# Side-chain replacements in a nanobody against an archaeal LysR-type protein

The target, an archaeal HTH LysR-type domain-containing protein: MAKLVPRFKIWLENENGEYIIGAGAARILEAIEETNSLKEASKKLGISYKHAWSLIKRAEKAYEIRIVDTRRGGVEKGRTYITSEGRRLLRIFNELQKAVEETVEKKMEELV

The starting nanobody: EVQLVESGGGLVQAGGSLRLSCVASGISVRFDELAWYRQPPGNERDWVATIFLKSIDYADSVKGRFTVSRDNAKNTLYLQMNSLEPEDTATYYCWDSDSEIWGQGTLVTVSS

Folding the sequences together gives this model.
Amino acid sequence: MAKLVPRFKIWLENENGEYIIGAGAARILEAIEETNSLKEASKKLGISYKHAWSLIKRAEKAYEIRIVDTRRGGVEKGRTYITSEGRRLLRIFNELQKAVEETVEKKMEELV
Amino acid sequence: EVQLVESGGGLVQAGGSLRLSCVASGISVRFDELAWYRQPPGNERDWVATIFLKSIDYADSVKGRFTVSRDNAKNTLYLQMNSLEPEDTATYYCWDSDSEIWGQGTLVTVSS
């Protein structure tokens, strides 16, 4: 008998139903936090710089915050730093993701 | 297993139109974040568009000419390309964010 593996997805929207952040954007922000570079973050995730940028800008527009701060430093494209507001948003998403994962796992154990 | 299969590429005159399809299995085009990329001959893959739920984002170079849509019943993602230019010549790929799987691509050649 095949094993049942539950799957789920979360994302956050503003009150108007506009998409702010999901797993993809969260992974980008985590990578920016680790590297301080959108270029390096996009490489780690296997997507283009323009694609990663579009996800960040949509989140900023929908949530009406500045999520990243671009500065001129080093010898490559300007460095990209996650803001305190961006870190708070990422923390909210990650904590919600974890809570849902734990609930789903517990419920599956009860049902099977 | 996630699979993405693109089709609909071909030779078309400048100014013409073409519709590409990406048939998915192992994921849901309704709920997954999906993207179109293209790879011009001799160049890196270049982001074209992303779709997640009701949100669609386009690269500036294709805005107003390309339209992404999907058919949930057929689990298929579409790219409608209008007003094609020789610079649109490329192999077009679909990509799924969650699985990070790419399709094998479909070649579009735009002649002047």

The site spanned helices and loops. On the target, Lys9, Lys50 and Arg58 formed salt bridges with binder aspartates, Trp11 and Tyr19 lay against the nanobody's CDR2 loop, and Arg27 hydrogen-bonded to CDR3. The binder's Tyr37, Trp47, Thr50 and Trp95 gathered around target His51.

All structures and binding outcomes here came from computation, and none was measured. Numbering runs sequentially along each chain, without an antibody scheme. Each variant was built on the best design so far and compared with it, and its replacements were kept only if it ranked higher.

1. Lys54→Arg + Ser97→Met ranked higher and became the best design so far. In CDR2, Arg54 hydrogen-bonded to the backbone of target Gly17, which the lysine had only grazed. In CDR3, Met97 traded serine's hydrogen bond to target Arg27 for packing on Gly24, whose lack of a side chain can leave room for a neighbor. Binder Glu33 also gained a hydrogen bond to target Tyr19. Either replacement could have driven the gain.

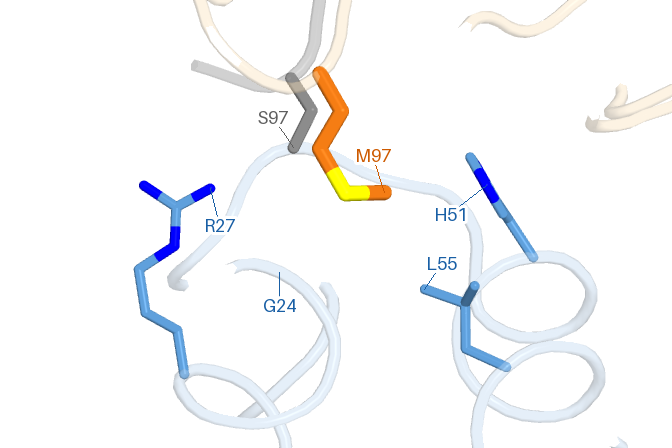
Ser97→Met near target Gly24 and Arg27, with the old side chain gray, the new one orange and target residues blue. In every panel, a dashed line is a polar contact in that particular model; the text goes by what most predictions agree on, which may be fewer bonds.

2. Leu53→Met left the ranking about where it was. Both side chains packed against target Trp11 from CDR2, so one medium-sized hydrophobic residue apparently stood in for the other.

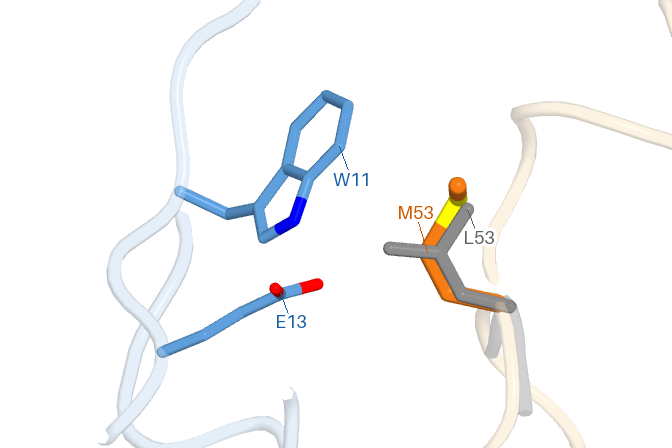
Leu53→Met beside target Trp11 and Glu13.

3. Ser55→Arg + Ile56→Val was far inferior by the score. Ser55 had hydrogen-bonded to target Arg58, whereas the new arginine packed against it, bringing two positive charges together. Val56 gained a backbone hydrogen bond to Arg58, but binder Glu33 lost its bond to target Tyr19. Repulsion was a plausible cause, though the replacements were not separated.

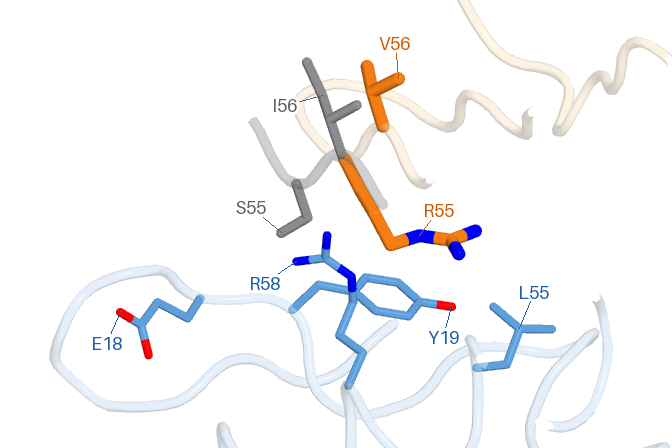
Ser55→Arg + Ile56→Val near target Tyr19 and Arg58.

4. Asp32→Phe + Glu33→Ala + Thr50→Ile + Leu53→Trp ranked far lower. The binder could not be placed on the target with confidence. The replacements removed the polar groups that had bonded to target Tyr19 (from Glu33) and His51 (from Thr50), and added bulk where Leu53 had met Trp11. No single culprit could be identified.

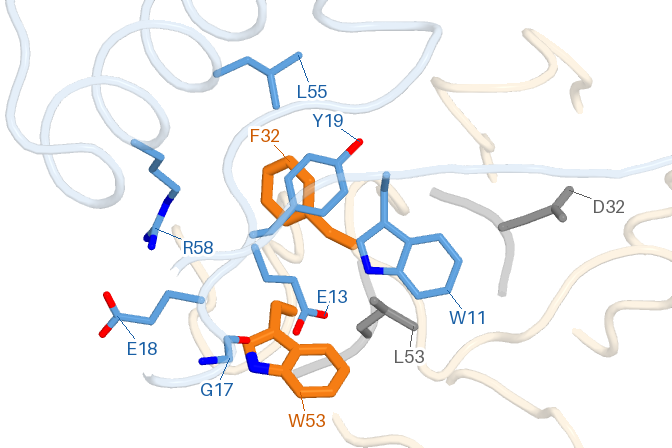
Leu53→Trp and Asp32→Phe, with target Trp11, Glu13 and Tyr19.

5. Leu53→Pro + Ile56→Thr + Met97→Asp + Asp98→Phe finished about level with the best design so far. Pro53 reached target Tyr19 as well as Trp11, and Thr56 made a backbone hydrogen bond to target Arg58. CDR3 exchanged one salt bridge for another: Asp97 paired with target Arg27, while Phe98 gave up the bridge to Lys9 and packed on Arg7 and Lys9. Gains and losses may have cancelled.

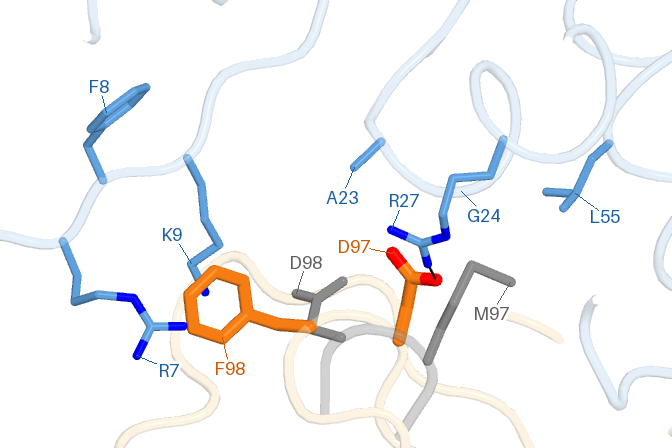
Met97→Asp and Asp98→Phe near target Arg7, Lys9 and Arg27.

6. With Ser55→Asp, the design ranked lower. Aspartate turned serine's hydrogen bond to target Arg58 into a salt bridge and also bonded to the backbone of Tyr19, while binder Phe52 lost its packing on target Lys9. These mostly favorable contacts did not explain the drop. The cost of stripping water from a charged group may have contributed.

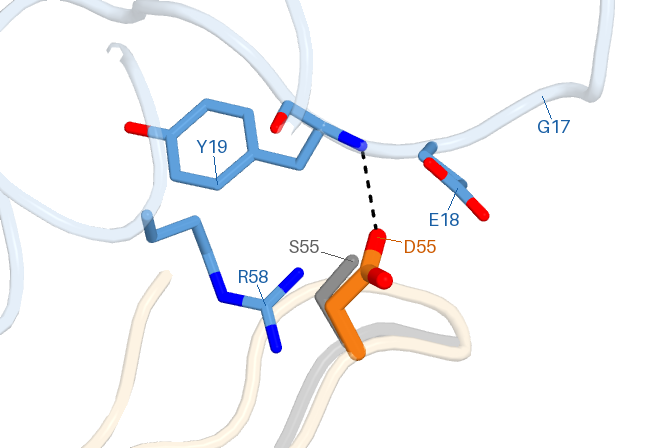
Ser55→Asp near target Glu18, Tyr19 and Arg58.

7. Leu53→Pro, this time alone, was superior by the score and was carried forward. Proline packed on both Trp11 and Tyr19 of the target, where leucine had reached only Trp11. Its neighbors shifted too: binder Phe52 left target Lys9 and Trp11 for Leu55 and Arg58, and binder Arg54 formed a salt bridge with target Glu13. Proline restricts the backbone, so it may have held CDR2 in a shape better suited to this surface.

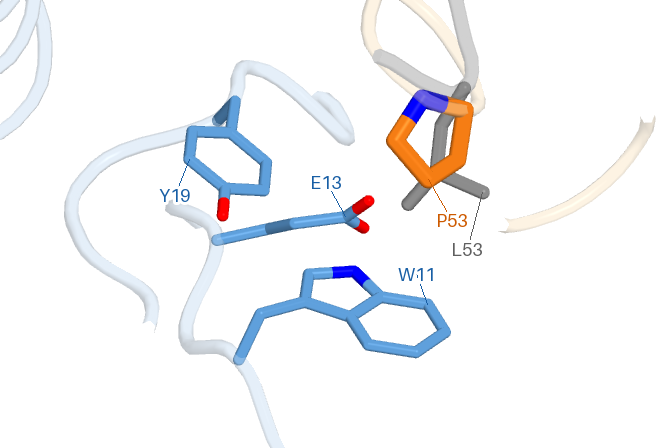
Leu53→Pro with target Trp11, Glu13 and Tyr19.

8. Pro53→Phe dropped the design far down the ranking. Despite its aromatic ring, Phe53 lost proline's packing on target Trp11 and Tyr19 and only brushed Glu13. Binder Phe52 returned to target Trp11, and binder Arg54 lost its salt bridge. Compactness and loop shape seemed to matter more here than hydrophobic area.

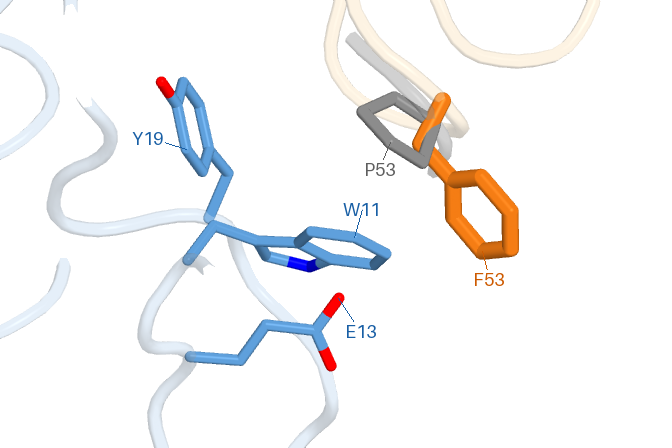
Pro53→Phe with target Trp11, Glu13 and Tyr19.

9. Phe52→Val + Ile56→Asp was inferior by the score. Phenylalanine had spanned target Tyr19, Leu55 and Arg58, but the shorter valine reached only Tyr19. Asp56 added a backbone hydrogen bond to Arg58, while binder Asp57 stopped packing against that residue. Losing the ring probably mattered, although the added charge could also have played a part.

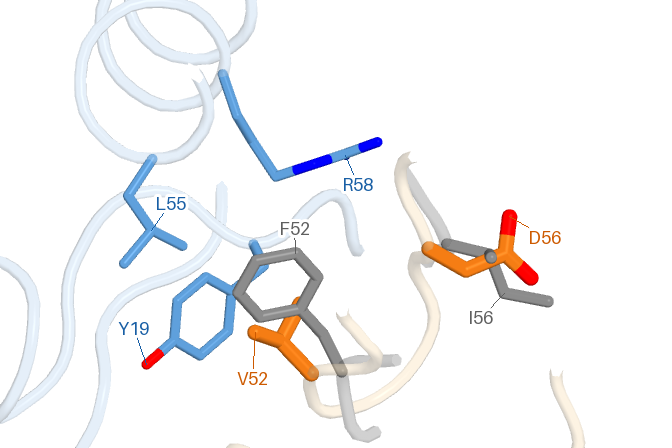
Phe52→Val + Ile56→Asp near target Tyr19, Leu55 and Arg58.

10. Pro53→Leu + Met97→Gln ranked lower. Gln97 kept methionine's packing on target Gly24 and added a hydrogen bond to its backbone. Leu53, however, lost contact with target Tyr19, and binder Phe52 withdrew from target Leu55 and Arg58. Undoing variant 7 could account for the decline, so glutamine's own effect remained uncertain.

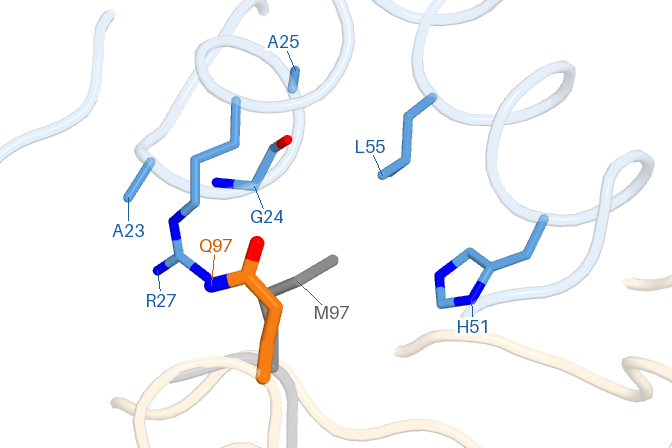
Met97→Gln near target Ala23, Gly24 and Arg27.

11. Ala35→Pro + Ser55→Pro came out far inferior by the score. No reliable binding arrangement emerged. Ala35 had sat at the fringe of target His51, and Ser55 had hydrogen-bonded to target Arg58. Proline lacks both a hydroxyl and a backbone NH, and either replacement might have distorted the nanobody locally.

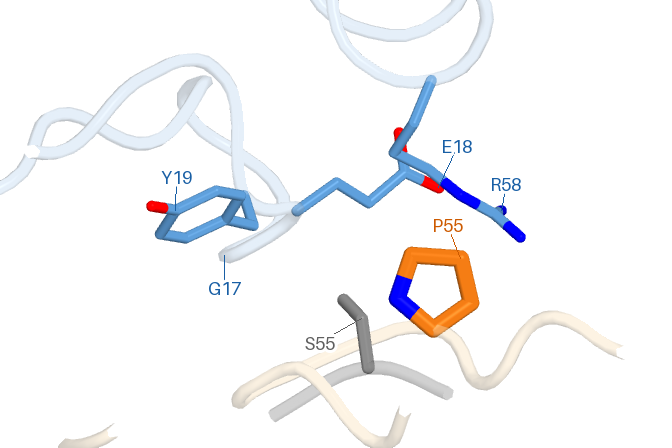
Ser55→Pro with target Glu18, Tyr19 and Arg58.

12. Phe31→Asp made little difference to the ranking. This CDR1 position packed on target Trp11 with either side chain, suggesting that the contact did not need an aromatic ring.

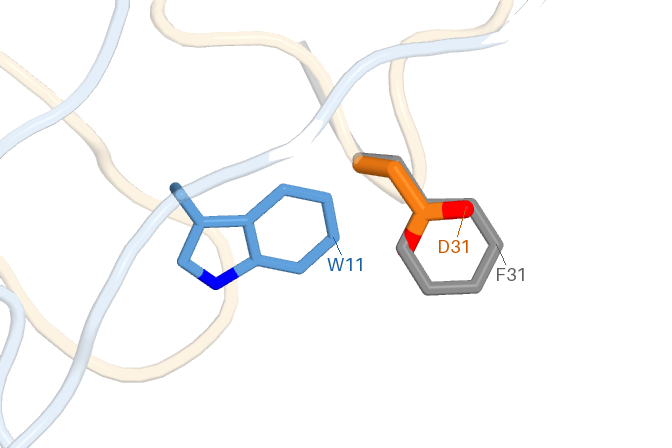
Phe31→Asp beside target Trp11.

13. Asp98→Glu was about equal by the score. The longer CDR3 side chain preserved the salt bridge to target Lys9, whose flexibility probably accommodated either acid.

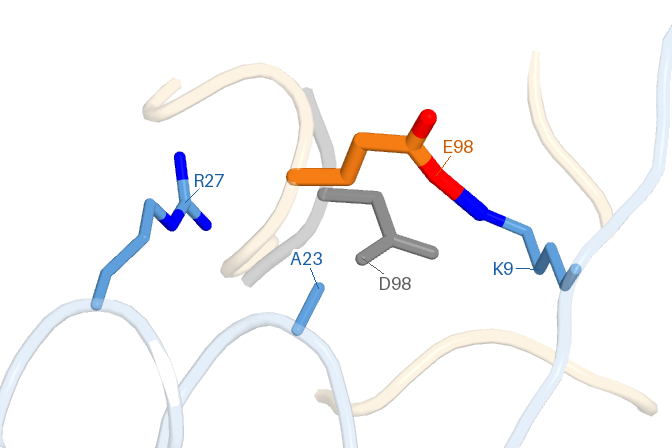
Asp98→Glu near target Lys9 and Arg27.

14. After Ser55→Leu, the ranking was essentially unchanged. Leucine gave up the hydrogen bond to target Arg58 and packed against Glu18, Tyr19 and Arg58 instead. The position evidently had room for a larger uncharged residue, whose packing may have offset the lost bond.

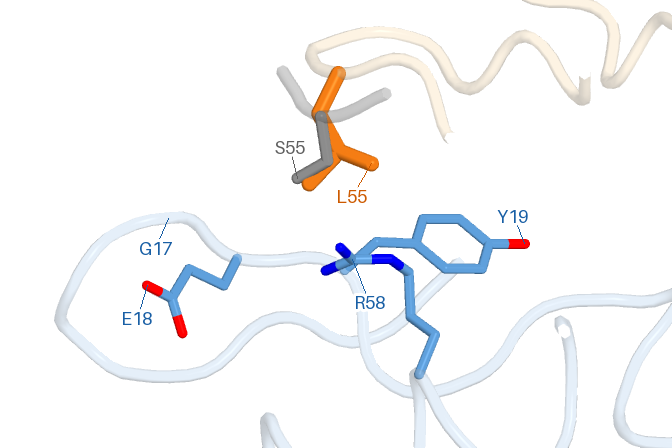
Ser55→Leu near target Glu18, Tyr19 and Arg58.

15. Val29→Ile + Phe31→Asp + Asp32→Glu + Ser55→Asn ranked higher, and all four replacements entered the best design so far. CDR1's contacts stayed the same: position 29 had no stable contact, Asp31 packed on target Trp11, and Glu32 kept the salt bridge to Lys9. Asn55 retained serine's hydrogen bond to target Arg58, added one to the Tyr19 backbone, and packed on Glu18 and Arg58. Its neutral amide offered an attractive explanation, but it was never tested alone.

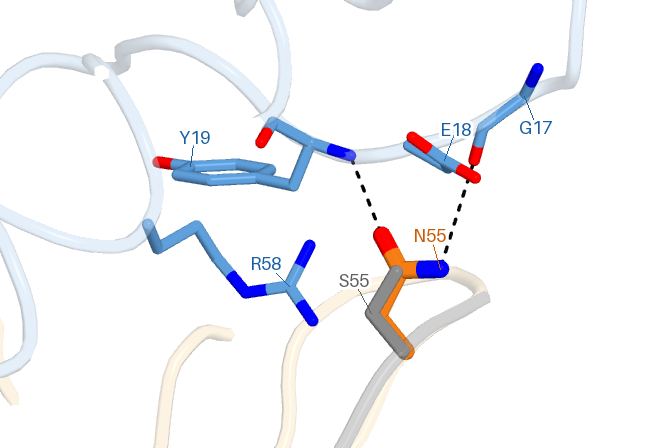
Ser55→Asn near target Glu18, Tyr19 and Arg58.

16. Phe52→Asp + Glu100→Asp ranked far lower. Asp52 formed a salt bridge with target Arg58 but lost the ring's packing on target Leu55 and Arg58. In CDR3, the shorter Asp100 still touched target Arg27 but no longer formed glutamate's salt bridge. Binder Asn55 also lost its contacts with target Glu18 and Tyr19. Both lost packing and reduced reach may have counted.

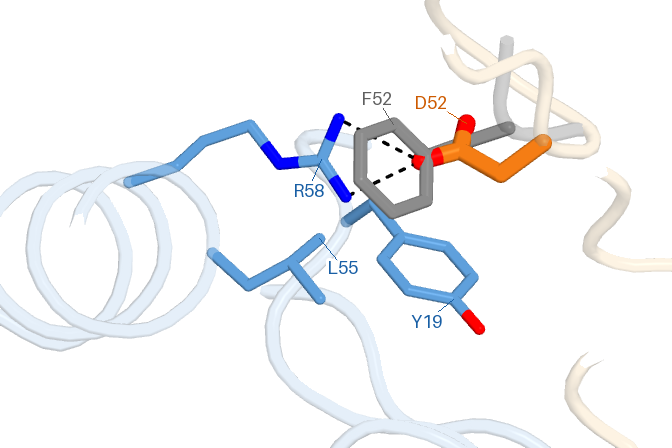
Phe52→Asp near target Tyr19, Leu55 and Arg58.

17. Arg54→His + Asp57→Gln proved inferior by the score. Each replacement removed a CDR2 salt bridge. His54 met target Glu13 with a hydrogen bond instead, while Gln57 packed on target Arg58 and bonded to the backbone of target Ser54. Binder Asn55 also lost its bond to Arg58. Hydrogen bonds seemed a poor exchange for these charge pairs.

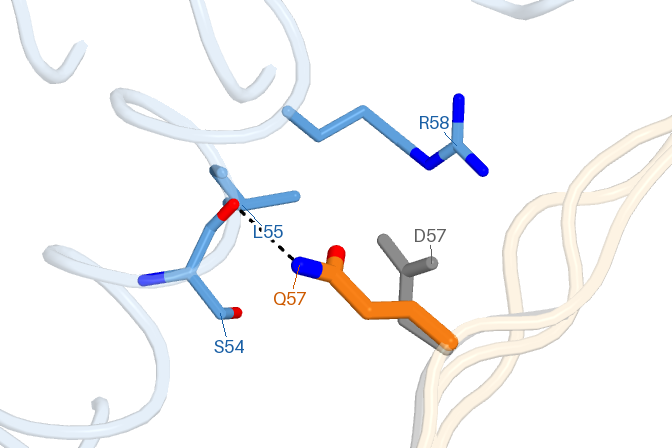
Asp57→Gln near target Ser54, Leu55 and Arg58.

18. Asp31→Phe + Arg54→Leu + Asn55→Asp + Asp57→Phe fell far lower in the ranking. Phe31 still packed on target Trp11, but Leu54 could not pair with Glu13, and Phe57 kept only packing on Arg58. Asp55 formed its own salt bridge to Arg58 while losing asparagine's contacts with target Glu18 and Tyr19. The result echoed variants 6 and 17, without isolating a cause.

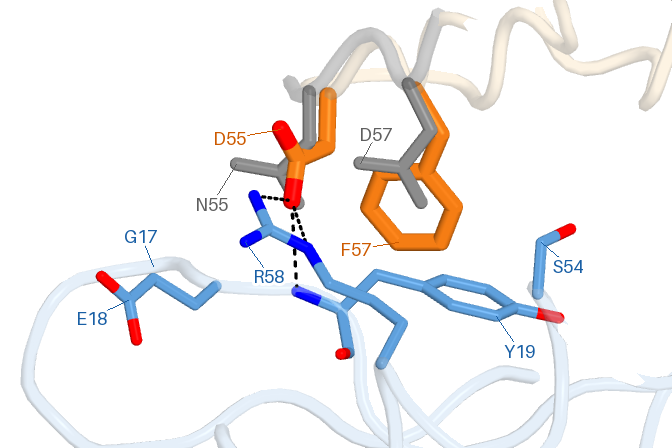
Asn55→Asp and Asp57→Phe near target Tyr19, Ser54 and Arg58.

19. Ala35→Leu ranked lower. Leucine packed on target His51, which alanine had scarcely reached, but hydrogen bonds from binder Thr50 to His51 and from binder Tyr37 to target Ser48 disappeared. The extra bulk probably crowded an established polar network.

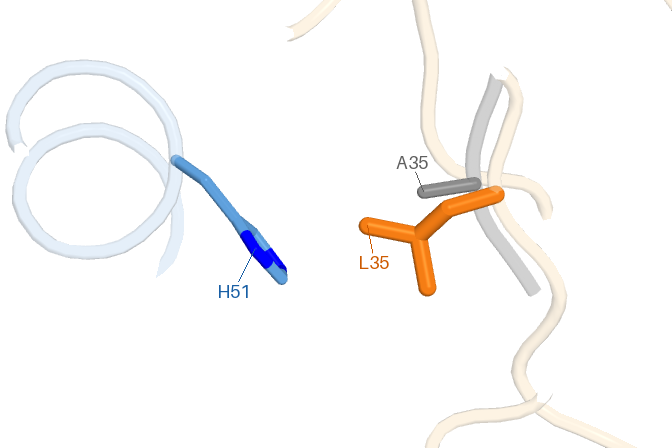
Ala35→Leu beside target His51.

Variant 15 was the best design overall. It ranked far higher than the starting nanobody, and its interface was predicted with confidence. It carried Val29→Ile + Phe31→Asp + Asp32→Glu + Leu53→Pro + Lys54→Arg + Ser55→Asn + Ser97→Met.

The final sequence: EVQLVESGGGLVQAGGSLRLSCVASGISIRDEELAWYRQPPGNERDWVATIFPRNIDYADSVKGRFTVSRDNAKNTLYLQMNSLEPEDTATYYCWDMDSEIWGQGTLVTVSS

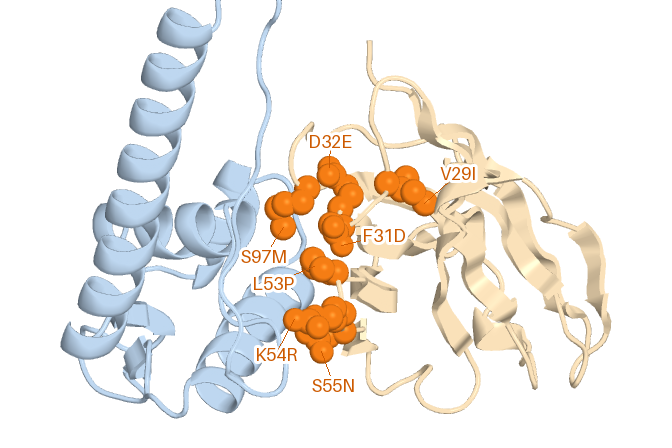
The final complex, with the target pale blue, the binder pale orange and side chains that differ from the start as orange spheres.

## What this target wants from a binder

The predictions favored a closely fitted CDR2. Proline at binder position 53, against target Trp11 and Tyr19, had the clearest support because it improved the ranking alone. Beside it, the preferred residues were phenylalanine at 52, spanning target Tyr19, Leu55 and Arg58, and an uncharged residue at 55, with asparagine in the best design.

The favored designs also matched the target's charges: binder Arg54 with Glu13, Asp57 with Arg58, Glu100 with Arg27, and either acid at 32 and 98 with Lys9. Much of that evidence came from combined replacements. Binder positions 31 and 97 appeared more tolerant.

Around the target's Ile47 to Ser54 stretch, the best design kept binder Tyr37, Asp46, Trp47, Thr50 and Trp95, though only Thr50 was ever varied. Glu33 likewise kept its bond to target Tyr19.

The predictions argued against bulk at binder position 35, a large aromatic at 53, a charge at 55 and, more tentatively, losing the ring at 52. An added contact or salt bridge was no guarantee of better predicted binding, especially when neighboring contacts were lost.